Designing a minibinder against an Actinomycetes polyketide cyclase

The target is a polyketide cyclase from Actinomycetes, or possibly one domain of it: MWTFEHSVETPAEPAAIWRLYTDVSRWPTWNNAVEQVRLNGPFTAGATGELTPTGQEPLPLRIADATENTGYVSETEIADTVTLRLVNTLTALPNGRTRITHRAELVGPAADHFGHSFGPALTAGIPRSVETLAALAERED

The starting binder is: SEEFDRFLEKVDEAVREIRRRGRMSEEDERALRDELRRLVREMREARSPEEKERLRFEIIDALFKVVMNRPGFKEVINILFRR

Backbone model:
């Protein structure tokens, strides 16, 4: 299974970051890879919608798991044979800081080949997006 | 072999899908065809399963680079990886 992850620590509280996750209309403000997200309901496990990558057609999106202030798992169908799972977690640290971890997993029959060819390009923006997310959460409490 | 011929059919179908969507100039389409023709020839002449697999990968990669971050990406991937 092809994977990539990146973490940052921030003084922002988990709830501040969680509010940015659940307001999907704001994802493009911290994630340059995303042009638009729509959900057909609340940000909860089982919710479906669409994610439009920058310069691409909309792709099916599902929220596979969501636990308030703790994290979520999303699944974006890149093709019938390749799904991008994002496992984004918030860990409260003893010093009052929060660790934000964004993990990308490619799954499906073509995931190993796709990941080898395009995994690095697909995930190159994650470190900057996590930094931007943290900065945004700090500004907004 | 039958697997090789099936793979070539998928490559041909992927090229037709890329052309149908009109995202490449005629010159770029010609360059892609020339590159694919060369890689297929090398794959046909390859003497080991490992070399054939590497060349199969290069062919898929060449097609992915054309459609990466462009409309039609999903259809090309589905063609190349269907059973």
């Amino acid at each position: 299974m092809w994977t990539f992850e990146h973490s940052v620590e921030t003084p922002a509280e988990p709830a501040a970051i969680w509010r940015l996750y659940t307001d999907v209309s704001r994802w493009p403000t911290w994630n340059n890879a995303v042009e638009q997200v729509r959900l057909n309901g609340p940000f909860t496990a089982g919710a479906t919608g669409e994610l439009t990558p920058t310069g691409q057609e909309p792709l099916p999106l599902r929220i596979a798991d969501a636990t308030e202030n703790t994290g979520y798992v999303s699944e974006t169908e890149i093709a019938d044979t390749v799904t991008l799972r994002l496992v984004n977690t918030l860990t409260a640290l003893p010093n009052g800081r929060t660790r934000i971890t964004h993990r990308a997993e490619l799954v499906g029959p073509a995931a190993d080949h796709f990941g080898h060819s395009f995994g690095p390009a697909l995930t190159a923006g994650i470190p900057r997006s996590v930094e931007t997310l943290a900065a945004l959460a700090e500004r907004e409490d | 072999s039958e697997e090789f011929d099936r793979f070539l059919e998928k490559v041909d179908e992927a090229v037709r899908e890329i052309r149908r969507r009109g995202r490449m100039s005629e010159e770029d389409e010609r360059a892609l065809r020339d590159e694919l023709r060369r890689l297929v020839r090398e794959m046909r002449e390859a003497r080991s399963p490992e070399e054939k697999e590497r060349l199969r990968f290069e062919i898929i990669d060449a097609l992915f680079k054309v459609v990466m971050n462009r409309p039609g990406f999903k259809e090309v991937i589905n063609i190349l990886f269907r059973r």

Nothing here is measured at the bench: structures and outcomes alike are computer predictions.

1. D61A/I77R/F81L ranks lower than the starting design, which remains the current lead. In the binder's fourth helix, Ile77 rests against target Ala79 and Phe114, and Phe81 against Ala110 and His113, while Asp61 in helix 3 only grazes the target. The candidate cannot be placed reliably, so its contacts are unknown. A charged arginine may suit that nonpolar patch poorly, but any of the changes could be responsible.

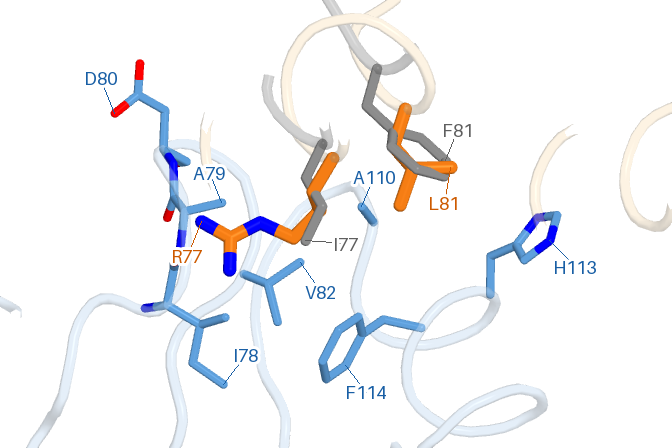
I77R/F81L overlaid on the starting pose, with old side chains gray, new ones orange, and target residues including Ala79, His113 and Phe114 blue. Dashes in these pictures mark polar contacts in a single prediction; the text counts only contacts that most of the models share.

2. With F57K/N69F/I77M, predicted binding is improved. In the binder's loop between helices 3 and 4, Asn69 hardly meets the target, whereas Phe69 lies against target Ala121 and Leu122. Met77 keeps isoleucine's partners and also reaches target Val82. In helix 3, Lys57 retains target His113 but gives up His116 and Ser117, and binder Asp61 gains a hydrogen bond to His113. Added nonpolar contact plausibly helps, though no single change can take the credit. All three carry forward.

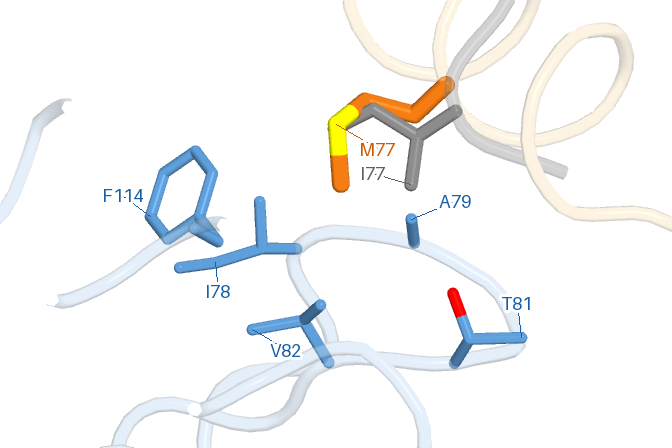
I77M beside target Ala79, Val82 and Phe114.

3. P71E/M77I ranks far lower than the current lead. The binder's loop loses Pro71, which sits along target Gly55, Gln56 and Glu57, and position 77 reverts to a residue that did not reach Val82. No dependable pose emerges. Glutamate might loosen the loop or repel Glu57, but its effect cannot be separated from the loss of methionine.

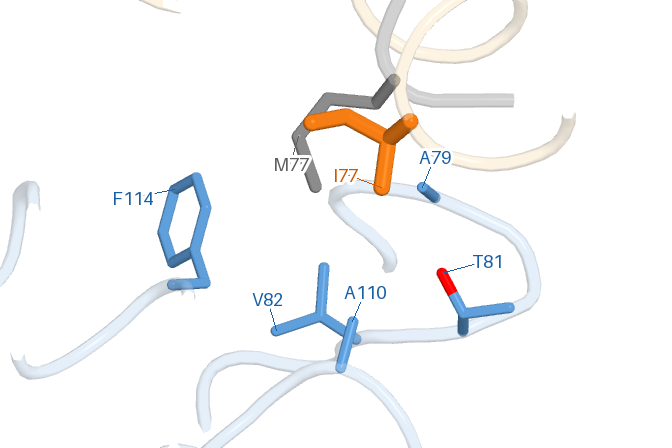
M77I with target Ala79, Val82 and Phe114.

4. K57A on its own is expected to reduce affinity. Binder Lys57 leans on target His113, and alanine is probably too short to do the same. The change also removes a positive charge, and with the candidate's placement uncertain, either loss could matter.

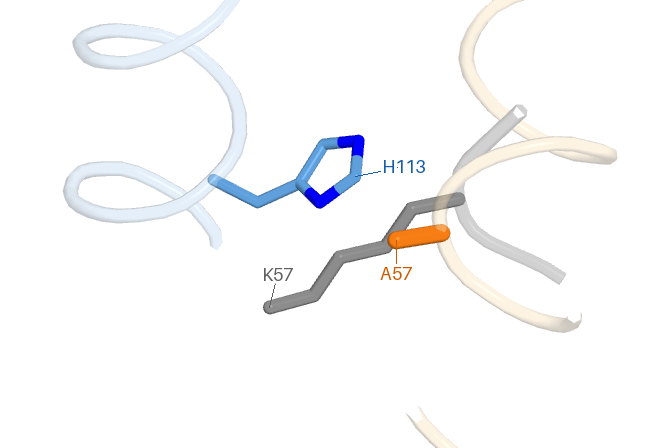
K57A next to target His113.

5. I60T leaves predicted binding essentially unchanged. Isoleucine and threonine both touch target His113 from the binder's helix 3, and binder Lys74 picks up a contact with target Ile78. Position 60 seems to tolerate a smaller, more polar side chain, but the current lead keeps isoleucine.

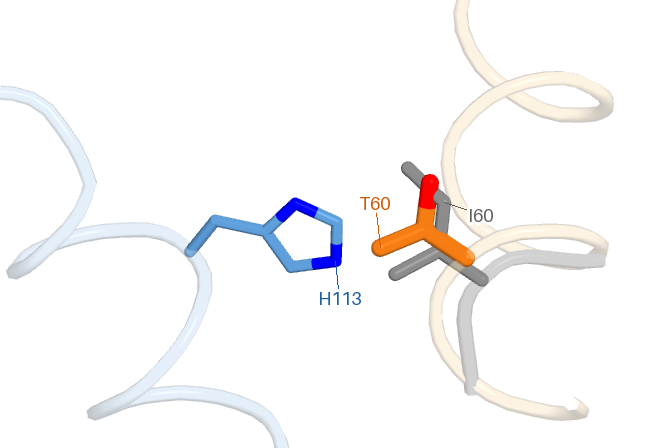
I60T alongside target His113.

6. F64H/F73Q/F81Y ranks about level with the current lead and is not adopted. In the binder's helix 3, His64 keeps target Phe118 but loses Phe114. In helix 4, Gln73 only skims the target where Phe73 pressed against Ile78 and Phe114, while Tyr81 hydrogen-bonds to target His113 and touches Thr81 and Ala110. Gains may offset losses, or each change may matter little.

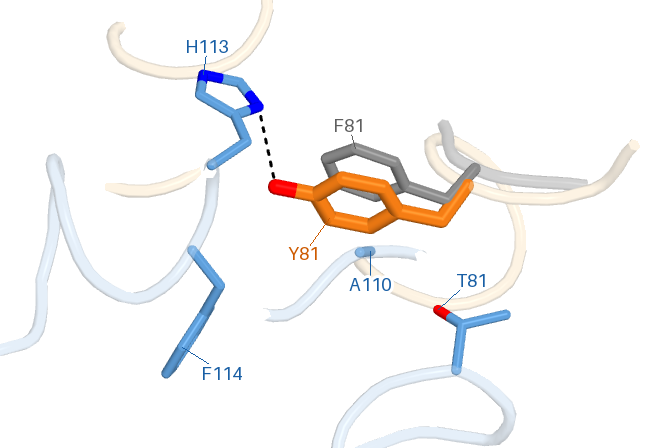
F81Y among target Thr81, Ala110 and His113.

7. Predicted binding is reduced by R70Q/P71A. Of these two binder loop residues, Arg70 has little contact with the target, while Pro71 lies along the target loop from Gly55 to Glu57. Losing proline's rigid ring is therefore a reasonable suspect, although the changes come together and there is no trustworthy pose to check.

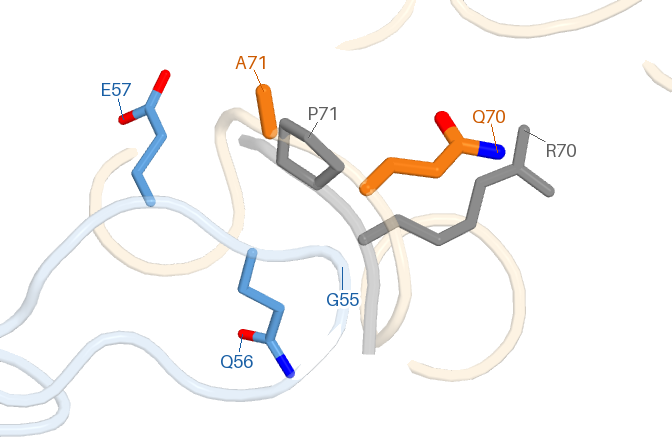
R70Q/P71A facing target Gly55, Gln56 and Glu57.

8. F64L ranks far higher and becomes the current lead. Binder Phe64 touches both Phe114 and Phe118 on a target helix, whereas Leu64 touches only Phe118. Elsewhere, binder Lys74 gains target Ile78, and Pro71 loses target Gln56. These contacts do not readily explain so large a gain. Leucine may fit more comfortably than a broad ring while staying nonpolar, unlike the histidine tried earlier.

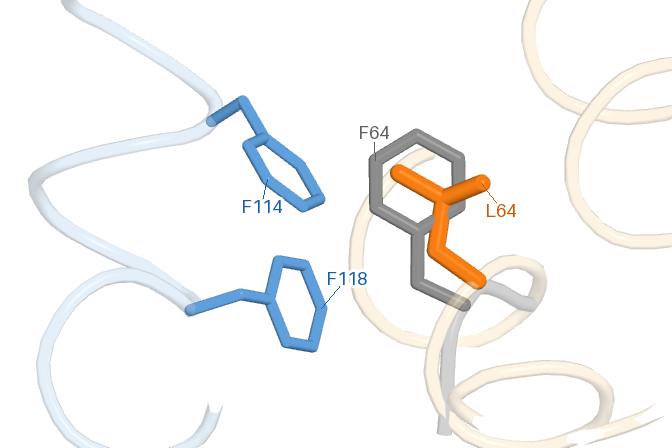
F64L near target Phe114 and Phe118.

9. K74N is expected to reduce affinity. From the binder's helix 4, Lys74 forms a salt bridge with target Glu77 and runs along Ile78 and Ala79. Asn74 gives up all of this and meets target Leu59 instead. The site appears to favor lysine's combination of a long carbon chain and a positive tip.

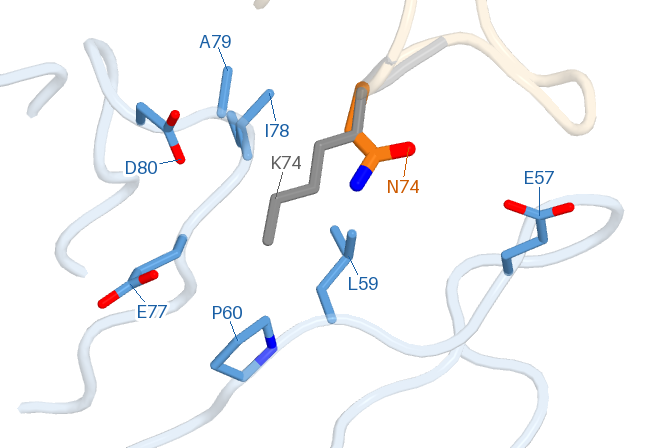
K74N with target Leu59, Glu77, Ile78 and Ala79.

10. K57N/F81Y ranks lower. Binder Asn57 still touches target His113, but Ile60 no longer does. Tyr81 keeps target Thr81 and Ala110 while also losing His113, and the hydrogen bond seen in candidate 6 does not appear. Thinner packing around that histidine may be the cost, though it cannot be assigned to either change.

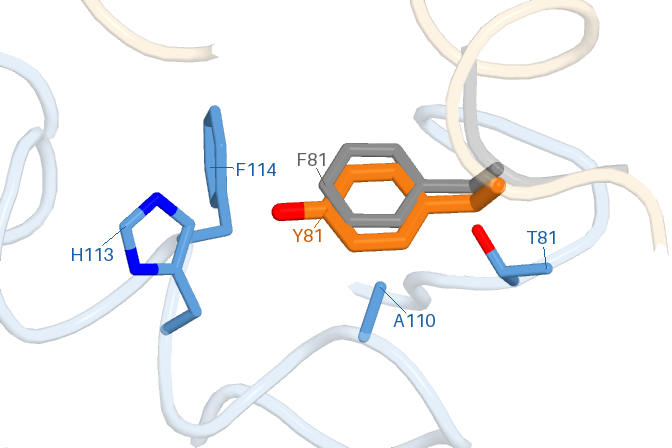
F81Y beside target Thr81, Ala110, His113 and Phe114.

11. F81H makes no clear difference to predicted binding, so Phe81 stays. Binder His81 holds on to target Thr81 and Ala110. Target His113 loses contact with binder positions 60 and 81, but Asp61 now rests against it. A more polar ring seems acceptable here, and direct contact between position 81 and His113 looks dispensable.

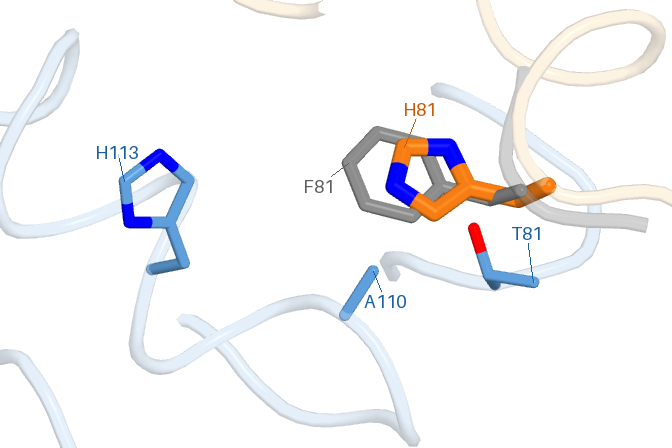
F81H near target Thr81, Ala110 and His113.

12. With K65L/G72N, predicted binding is sharply reduced. In the binder's helix 3, Leu65 meets target Phe118 as lysine did, while Asn72 in the loop makes no lasting contact where glycine brushed Glu57. Their neighbors change more: Phe69 loses target Ala121 and Leu122, and Met68 loses Phe114 while gaining a backbone hydrogen bond to Gln56. Replacing a flexible glycine may reshape the loop, although K65L could also contribute.

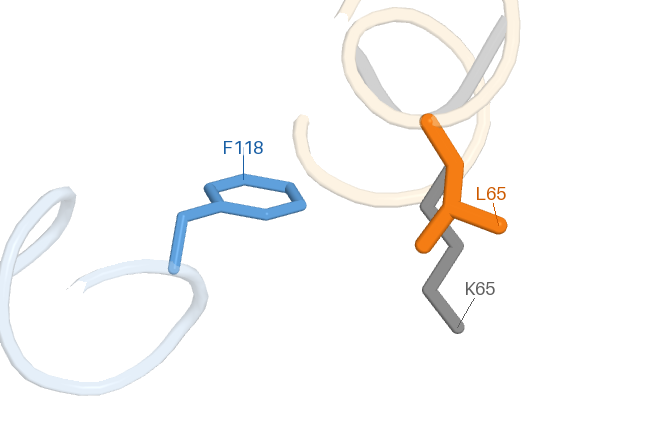
K65L next to target Phe118.

13. R21H/P71T/K74V ranks below the current lead. The salt bridge from Arg21, in the binder's helix 1, to target Glu57 disappears, as does the one from Lys74 to target Glu77, and Thr71 only grazes the loop that proline lay against. Val74 now touches Glu57, and both it and binder Gly72 make backbone hydrogen bonds to that residue. These new contacts apparently fail to cover the losses.

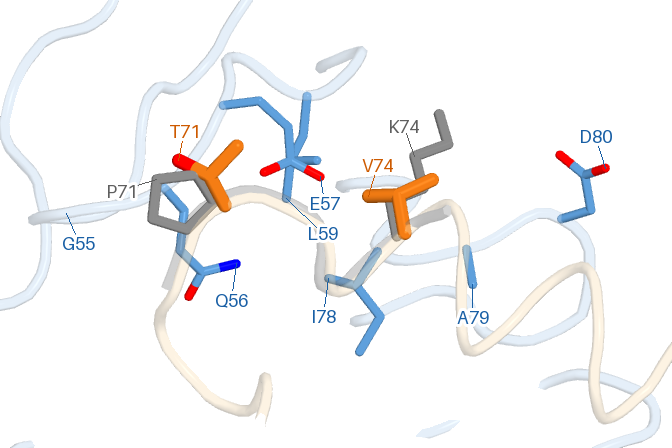
P71T/K74V with target Gln56, Glu57, Ile78 and Ala79.

14. D61E is expected to reduce affinity greatly. Binder Asp61 hydrogen-bonds to target His113 and Ser117 and sits against Phe118. Glu61 keeps all of these and adds packing against Ser117, so the contacts do not account for the drop. One possibility is that the extra methylene is hard to accommodate between the two helices. Preserving charge does not guarantee a harmless change.

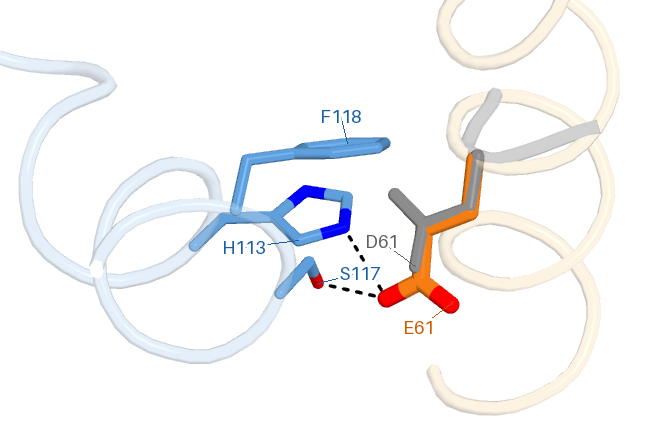
D61E facing target His113, Ser117 and Phe118.

15. M68L/F73L is expected to enhance affinity, and both changes join the current lead. In the binder's loop, Leu68 keeps methionine's contacts with target Phe114 and Phe118 but drops Leu122. Leu73 gives up Phe114 and only brushes target Gln56 and Ile78, while binder Pro71 regains Gln56. Since both changed positions lose packing partners, the benefit may come from an easier fit around Phe114, with each change's share unknown.

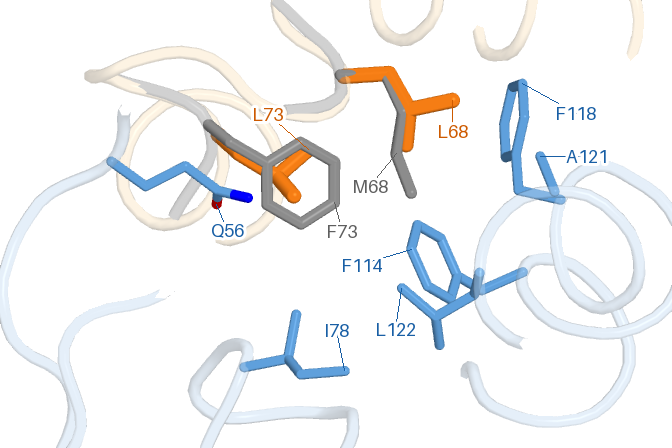
M68L/F73L among target Gln56, Ile78, Phe114, Phe118 and Leu122.

16. K57L/F69Y ranks far lower. Binder Leu57 still meets target His113, but Ile60 and Phe81 lose it. Tyr69 makes only glancing contacts where phenylalanine lay against target Ala121 and Leu122, and target Gln56 trades its contact with Pro71 for a backbone hydrogen bond from Leu68. The added hydroxyl may be unwelcome on that nonpolar patch, though losing Lys57 could matter as well.

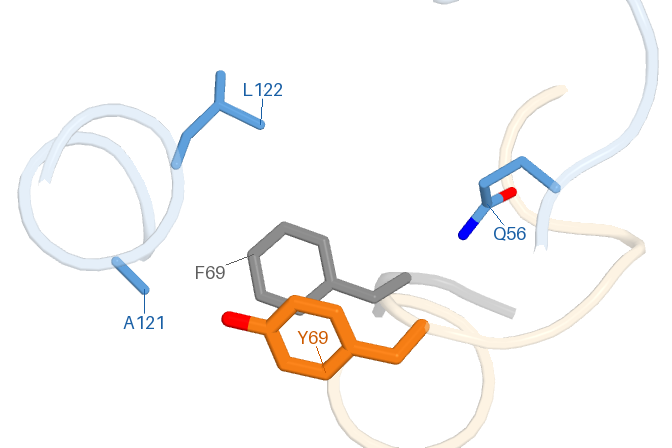
F69Y near target Gln56, Ala121 and Leu122.

The best design overall is candidate 15, which carries F57K/F64L/M68L/N69F/F73L/I77M, ranks far higher than the start and has a confidently predicted interface. Its sequence is: SEEFDRFLEKVDEAVREIRRRGRMSEEDERALRDELRRLVREMREARSPEEKERLRKEIIDALLKVVLFRPGLKEVMNILFRR

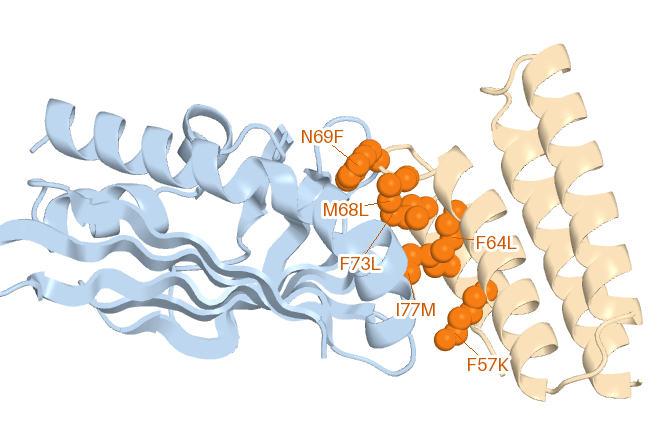
The whole final complex, with the target pale blue, the binder pale orange, and side chains that differ from the start as orange spheres.

The predictions favor a binder that covers the target's Phe114, Phe118, Ala121 and Leu122 with nonpolar side chains of suitable size. Leucine at binder position 64 has the clearest support. Leu68, Phe69 and Met77, which also reaches target Val82, arrive in successful combinations, as does Leu73 despite making little contact.

Around that patch, the predictions favor a short aspartate at binder position 61 for hydrogen bonds to target His113 and Ser117, a lysine at 57 against His113, and a lysine at 74 paired with target Glu77. Each is backed by a single change that ranks lower. Evidence for keeping binder Arg21, Lys65, Pro71 and Gly72 comes only from grouped changes. Positions 60 and 81 are more forgiving, accepting threonine and histidine respectively.

The changes to avoid are lengthening Asp61, shortening Lys57 or Lys74 and, less certainly, putting a charge at 77 or disturbing the binder's loop. Both candidates seen to pull position 69 away from target Ala121 and Leu122 rank far lower.